# Reading a minibinder interface, side chain by side chain

The target is a conserved domain protein from Pseudomonadota, and the starting design is a helical minibinder of 94 residues.

Target sequence: MTKVQYSFAQLGESEIFEPYLSSELKKNSDLWKPTEFELPLNDPGLAAAFLTLIQPDAVFYVPRFSGRSFESKSANYLAALSQALETKEALLVSWLQPEESIPPFISCEHLLIRLPEVFYCSSTKNLITDWIDKILSRKRITVSGNKPLRLIGRHLLVQMTVAAALKCLANPGFDGVYKLAANGETSLFELVSFIHSTLARLLPNHKLAKLSFAEEEPVPLSEEFDTSFMENFNVILPGWRTGVEETIVAFLVHRKLF

Starting design: SKKIEEAEKIVEKMMKVIEKLIKSDKIDEEGIEEIIELIEELKEIYDEESADILMDILMKYVESKKSEYLNVLKVMLKFLKKRIKKKEEREKKE

A model of the two together, with the target as the first chain:
Amino acid sequence: MTKVQYSFAQLGESEIFEPYLSSELKKNSDLWKPTEFELPLNDPGLAAAFLTLIQPDAVFYVPRFSGRSFESKSANYLAALSQALETKEALLVSWLQPEESIPPFISCEHLLIRLPEVFYCSSTKNLITDWIDKILSRKRITVSGNKPLRLIGRHLLVQMTVAAALKCLANPGFDGVYKLAANGETSLFELVSFIHSTLARLLPNHKLAKLSFAEEEPVPLSEEFDTSFMENFNVILPGWRTGVEETIVAFLVHRKLF
Amino acid sequence: SKKIEEAEKIVEKMMKVIEKLIKSDKIDEEGIEEIIELIEELKEIYDEESADILMDILMKYVESKKSEYLNVLKVMLKFLKKRIKKKEEREKKE
């Protein structure tokens, strides 16, 4: 099969994705990655001029990740970026937070990936790393506040986003807005239990907190699981346990406990 | 191609003149005229749209006298040089 080499631009910087995101993009592209100093994201005229000079096939707009969440997108910047991309017939690729409204001025072809409630990776403070730390450091924990959860890790998010973008570039009609999460909904109690059992297996001689689970009934889902990403992109998403286990391993290696 | 190699050299010359203008912190009419001539050469041998963008930014510097526009030109020339080099590499592989 003939390999197609695209021109991609990665706008925005978030340290938590590097070098993994840029490496993944480079597999199929000449990648242009201006720093925020070189191309301030709050200057739509400059961004438009930049895009005119490099003529990318797709622009990956990566919102800044600060603390525990992605920062909000600038409506004025996105409007100008969208207009510039529309005139150049380029694809805009970005992520939406779970409750984020779709910006009303996106006029260009776009692939927007809506994240689930829990985004995680081993290098940030998040639900997964919080529970690893608790289980490793405490003697006893009572787990309460059970709730349904959908999860996505950094690796799966990046891989599927790039794969979907490549499908959109090769085939008309696949652009749009899609929800993306690891396969399977879980609960806080099931997640914490899995983290604990995984830590016990990986660290058999380490003293782990004893868990007690409050008697609670599961909270009903607010909506059904959306399969449109898997159907449109003809993929089978891995279950949520795989990514969580990989993250636990990476966390332990980084802390030199494994 | 010879035109693509020449375009890269023109961009390099412009970058050097821009650096001098930034360091001088003064309006240097000779430097500005040199950049205009280089932009016109680039327009003729490489790409009209890129040249027009550079000229627009230069004129904003001339009108406003704000050094911020010189820094914008420097960044744009950096990316344009990289784009020209990648285009040259692709044509050699064809």

The structures and binding changes described here come from computation, and none has been observed experimentally.

The binder sits on the target through its third and fourth helices. Its Ile53, Val72 and Met76 cover a nonpolar patch that includes target Leu46, Ala49, Phe50 and Leu53. Farther along the fourth helix, Phe79 meets target Pro34, Glu38 and Phe50, while Lys82, Arg83 and Lys86 lie against target Trp32. Salt bridges join binder Glu49 to target Lys88, binder Lys78 to target Glu38, and binder Lys86 and Arg90 to target Asp30.

Each candidate makes one change to the binder and is compared with the running best, initially the starting design.

## 1. Arg90→Ala

What happens when Arg90 shrinks to alanine? The change is predicted to be beneficial. The salt bridge to target Asp30 disappears and binder Met76 leaves target Ala49, but binder Arg83 gains a hydrogen bond to the target's Ile54 backbone. That bond may outweigh an exposed charge pair. Ala90 is carried forward.

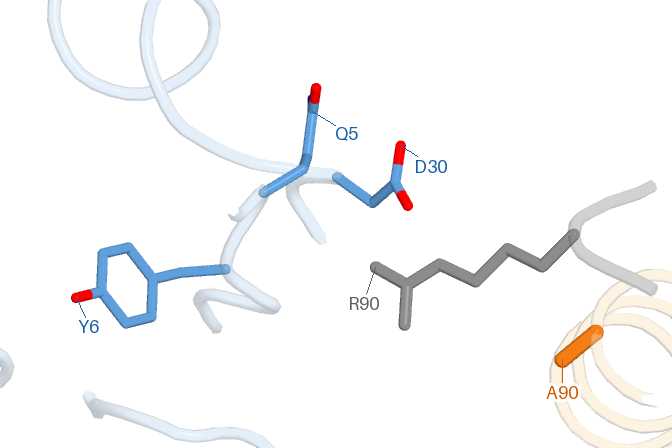
Arg90→Ala near target Gln5, Tyr6 and Asp30, with the old side chain gray, the new one orange and target residues blue. The close-ups each come from a single predicted structure, whose polar contacts are dashed; some don't hold up in repeat predictions, and the text doesn't count them.

## 2. Phe79→Val

How does valine fare in place of Phe79? Predicted affinity falls. Valine keeps target Trp32 and Ile54 and adds Leu53, but misses Pro34 and Phe50, probably for lack of reach. Binder Arg83 also loses its hydrogen bonds to the target. Phe79 stays.

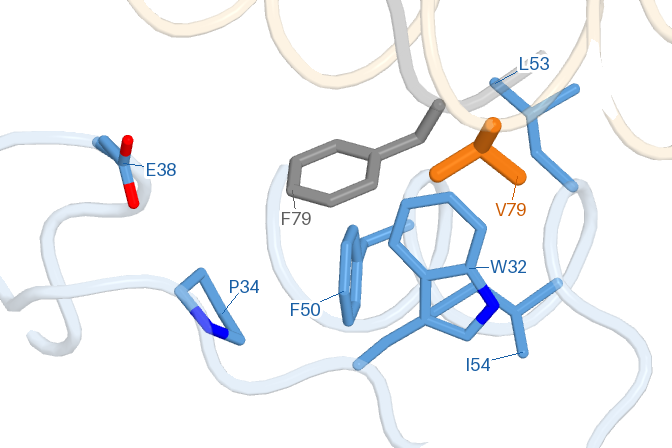
Phe79→Val among target Trp32, Pro34, Phe50, Leu53 and Ile54.

## 3. Arg83→Val

And valine in place of Arg83? This is predicted to be neutral. Arginine hydrogen-bonds to target Gln55 and the backbone of Leu53 and Ile54, whereas valine simply rests against target Trp32 and Ile54. Nonpolar contact may compensate for the missing bonds. The running best keeps arginine.

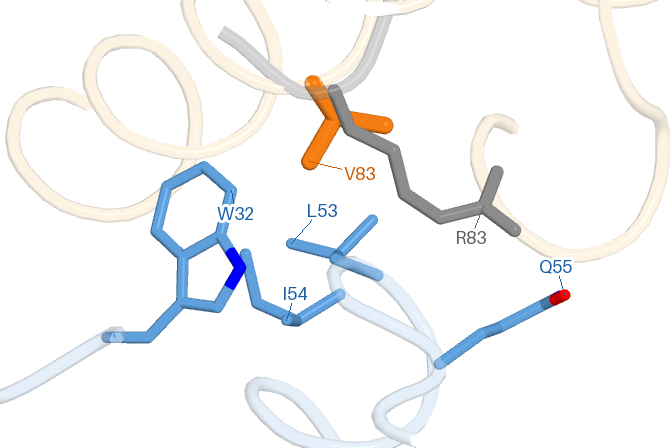
Arg83→Val beside target Trp32, Leu53, Ile54 and Gln55.

## 4. Lys82→Tyr

What does tyrosine do at position 82? It is predicted to be strongly deleterious. Lysine lies against target Trp32, but with tyrosine the complex cannot be placed reliably. A rigid ring may fit poorly here, though there are no dependable contacts to confirm it.

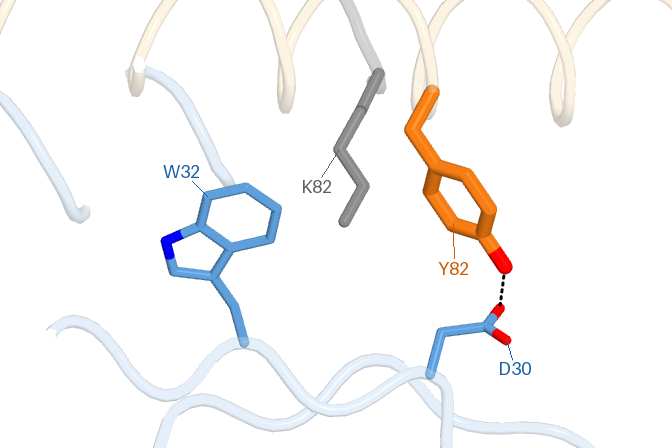
Lys82→Tyr near target Asp30 and Trp32.

## 5. Glu49→Trp

What follows if the binder's Glu49 becomes tryptophan? This is predicted to diminish binding. Glutamate touches target Thr52 and pairs with Lys88, while tryptophan meets target Gln55 instead. Binder Arg83 also loses its bond to the target's Ile54 backbone. The new contact apparently cannot repay these losses.

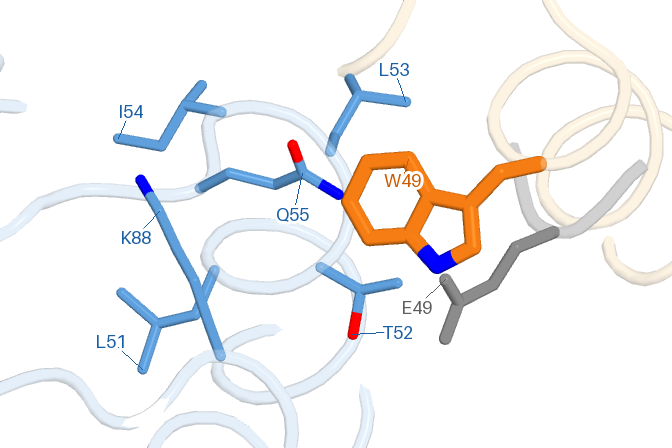
Glu49→Trp near target Thr52, Gln55 and Lys88.

## 6. Lys82→Trp

How about tryptophan at position 82? Predicted affinity drops. The ring settles against target Asp30, abandoning lysine's contact with Trp32, and binder Arg83 loses its bonds to target Gln55 and the Ile54 backbone. Together with tyrosine, this suggests that large aromatics disturb this edge.

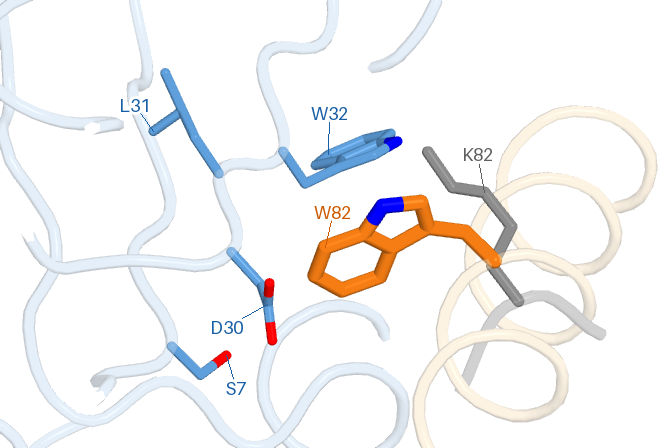
Lys82→Trp beside target Ser7, Asp30, Leu31 and Trp32.

## 7. Val72→Leu

What if Val72 grows into leucine? The change is predicted to diminish binding sharply. Valine nestles against target Leu46, whereas leucine yields no trustworthy bound arrangement. Both are nonpolar, so size or shape is the likely cause.

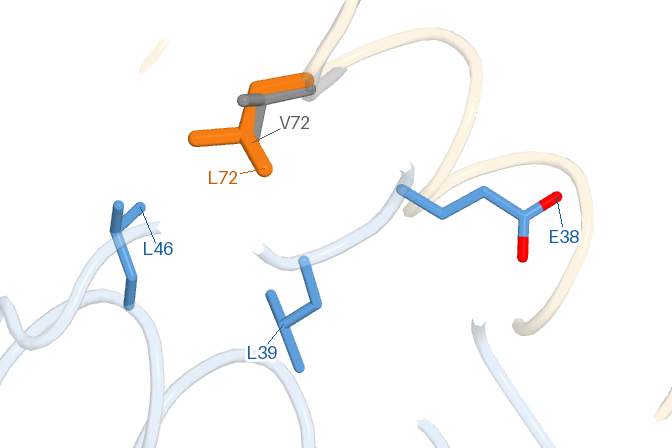
Val72→Leu near target Glu38, Leu39 and Leu46.

## 8. Lys82→Glu

What does reversing the charge at position 82 do? Predicted affinity holds about steady. Glutamate lies against target Trp32 as lysine does, suggesting that the sign of the charge matters little here. Lysine remains.

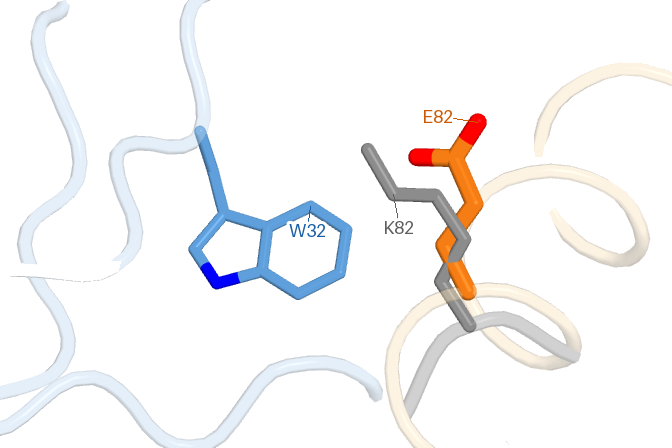
Lys82→Glu beside target Trp32.

## 9. Met76→Glu

How is glutamate received in place of Met76? Predicted affinity falls steeply. Methionine contacts target Phe50 and Leu53, but glutamate leaves the binder's placement uncertain. Burying a carboxylate among nonpolar groups strips away its water without supplying a partner, a plausible cost here.

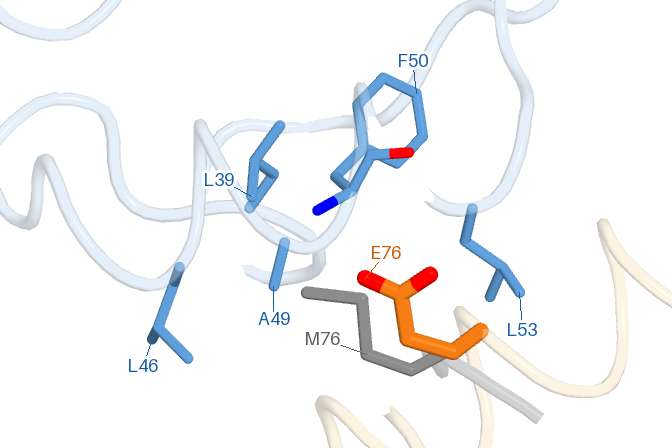
Met76→Glu among target Leu39, Leu46, Ala49, Phe50 and Leu53.

## 10. Leu80→Phe

What comes of replacing Leu80 with phenylalanine? It is predicted to boost binding. Both side chains touch target Leu53, and now binder Leu54 does too, although binder Arg83 lets go of target Gln55. Fuller burial of the target's leucine may explain the gain. Phe80 joins Ala90 in the running best.

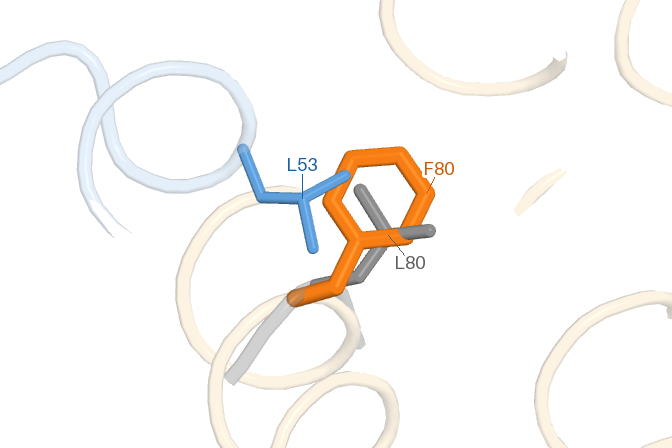
Leu80→Phe beside target Leu53.

## 11. Met76→Phe

And phenylalanine at position 76? This is predicted to be highly deleterious. The ring keeps target Phe50 and Leu53 and trades Leu46 for Leu39 and Ala49. Meanwhile, binder Leu54 loses target Leu53, and binder Arg83 shifts its backbone bond from target Ile54 to Leu53. The extra bulk may unsettle the surrounding fit.

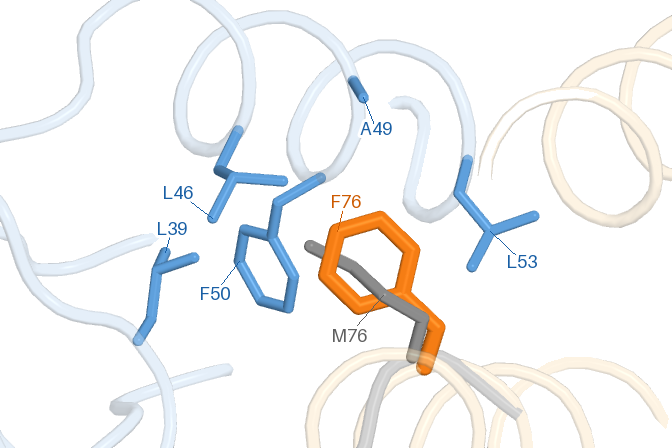
Met76→Phe among target Leu39, Leu46, Ala49, Phe50 and Leu53.

## 12. Met76→Ile

Where does isoleucine at position 76 lead? Predicted affinity plunges. Methionine reaches target Leu46, Phe50 and Leu53, while isoleucine retains only Leu53. Branching next to the backbone probably puts its bulk in the wrong place.

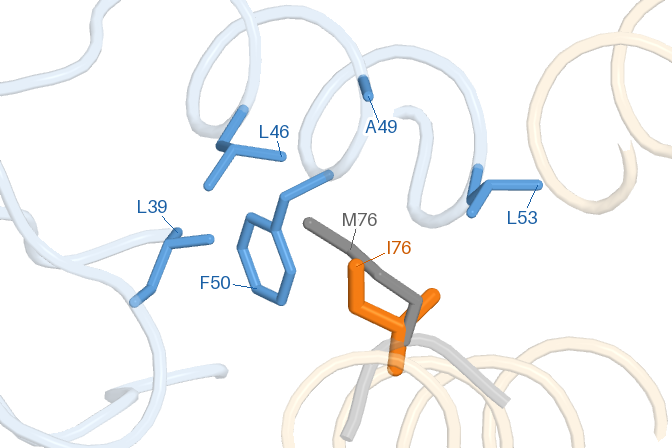
Met76→Ile among target Leu39, Leu46, Ala49, Phe50 and Leu53.

## 13. Lys82→Asp

What about the shorter acid, aspartate, at position 82? It is predicted to be neutral. Aspartate only grazes target Trp32, so lysine's closer contact seems to contribute little. The running best is unchanged.

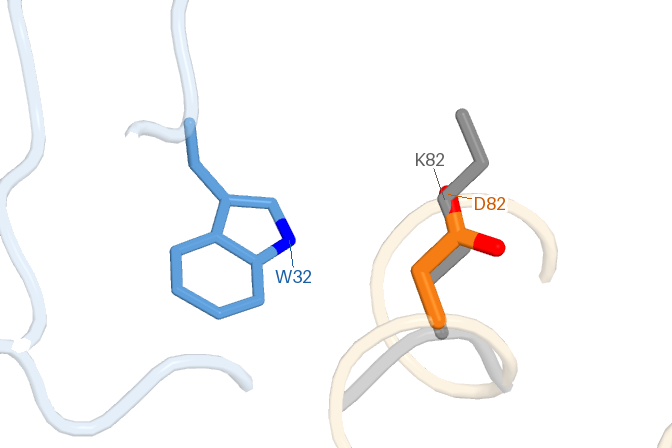
Lys82→Asp beside target Trp32.

## 14. Ile53→Gly

What if the binder's Ile53 becomes glycine? The change is predicted to be deleterious. Isoleucine covers target Ala49, Thr52 and Leu53, while glycine merely brushes Ala49 and Thr52. New contacts, including binder Ile57 with target Ala49, apparently fail to compensate. Glycine may also loosen the helix.

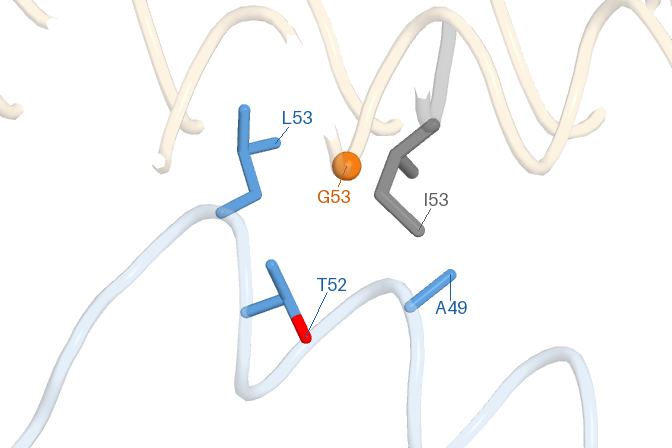
Ile53→Gly near target Ala49, Thr52 and Leu53.

## 15. Met76→Leu

How does leucine do at position 76? Predicted affinity rises. It keeps target Phe50 and Leu53 and exchanges Leu46 for Leu39, though binder Ile53 loses target Leu53. Phenylalanine also reaches Leu39, so that contact alone is no explanation. Leucine, smaller than phenylalanine and branched farther out than isoleucine, may simply fit better. Leu76 enters the running best.

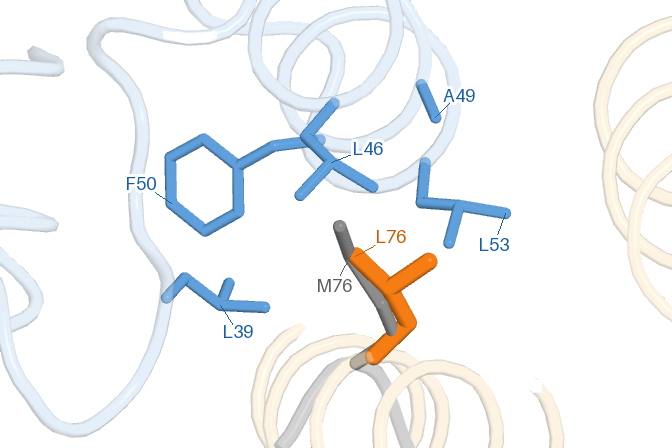
Met76→Leu among target Leu39, Leu46, Ala49, Phe50 and Leu53.

## 16. Arg83→Lys

What happens when lysine replaces Arg83? This is predicted to diminish binding. Lysine still touches target Trp32 and Ile54, but its backbone hydrogen bonds go to target Leu53 and Ile54, where arginine's go to Ile54 and Gln55. Since valine is tolerated without such bonds, the contacts do not readily explain this. Arginine stays.

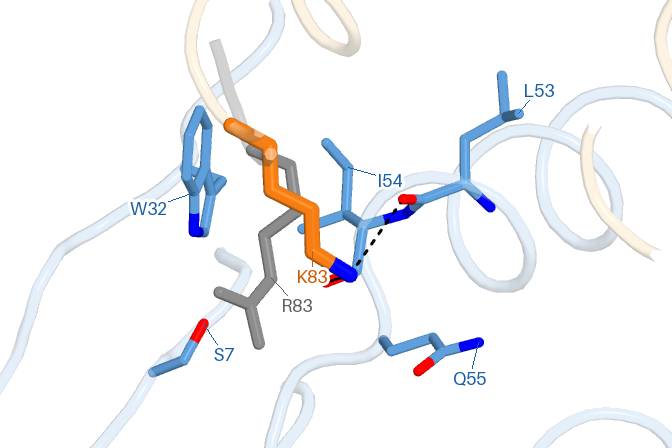
Arg83→Lys near target Trp32, Leu53, Ile54 and Gln55.

## What this target wants

The best design overall carries Met76→Leu/Leu80→Phe/Arg90→Ala. It has a confidently modelled interface and is predicted to bind far better than the start.

Final design: SKKIEEAEKIVEKMMKVIEKLIKSDKIDEEGIEEIIELIEELKEIYDEESADILMDILMKYVESKKSEYLNVLKVLLKFFKKRIKKKEEAEKKE

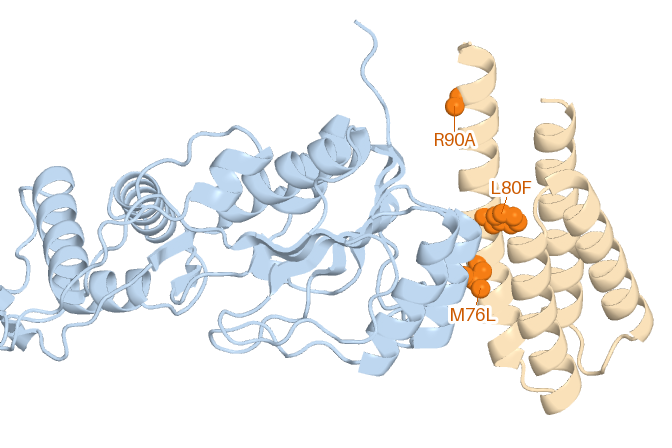
The whole final complex, with the target pale blue, the binder pale orange and side chains that differ from the start as orange spheres.

The predictions favor a closely fitted nonpolar core. Binder Leu76 meets target Leu39, Phe50 and Leu53, Phe80 covers target Leu53, and Phe79 spans target Trp32, Pro34, Leu39 and Phe50. Binder Val72 suits target Leu46, and binder Ile53 suits target Ala49 and Thr52.

Around that core, they favor binder Glu49 opposite target Lys88, and arginine at 83 along the target's Ile54 and Gln55 backbone, with valine about as good. Position 82 accepts lysine or either acid, and position 90 prefers alanine to a salt-bridging arginine.

They argue against glutamate, phenylalanine or isoleucine at binder position 76, leucine at 72, valine at 79, glycine at 53, lysine at 83, and large aromatics at 49 or 82.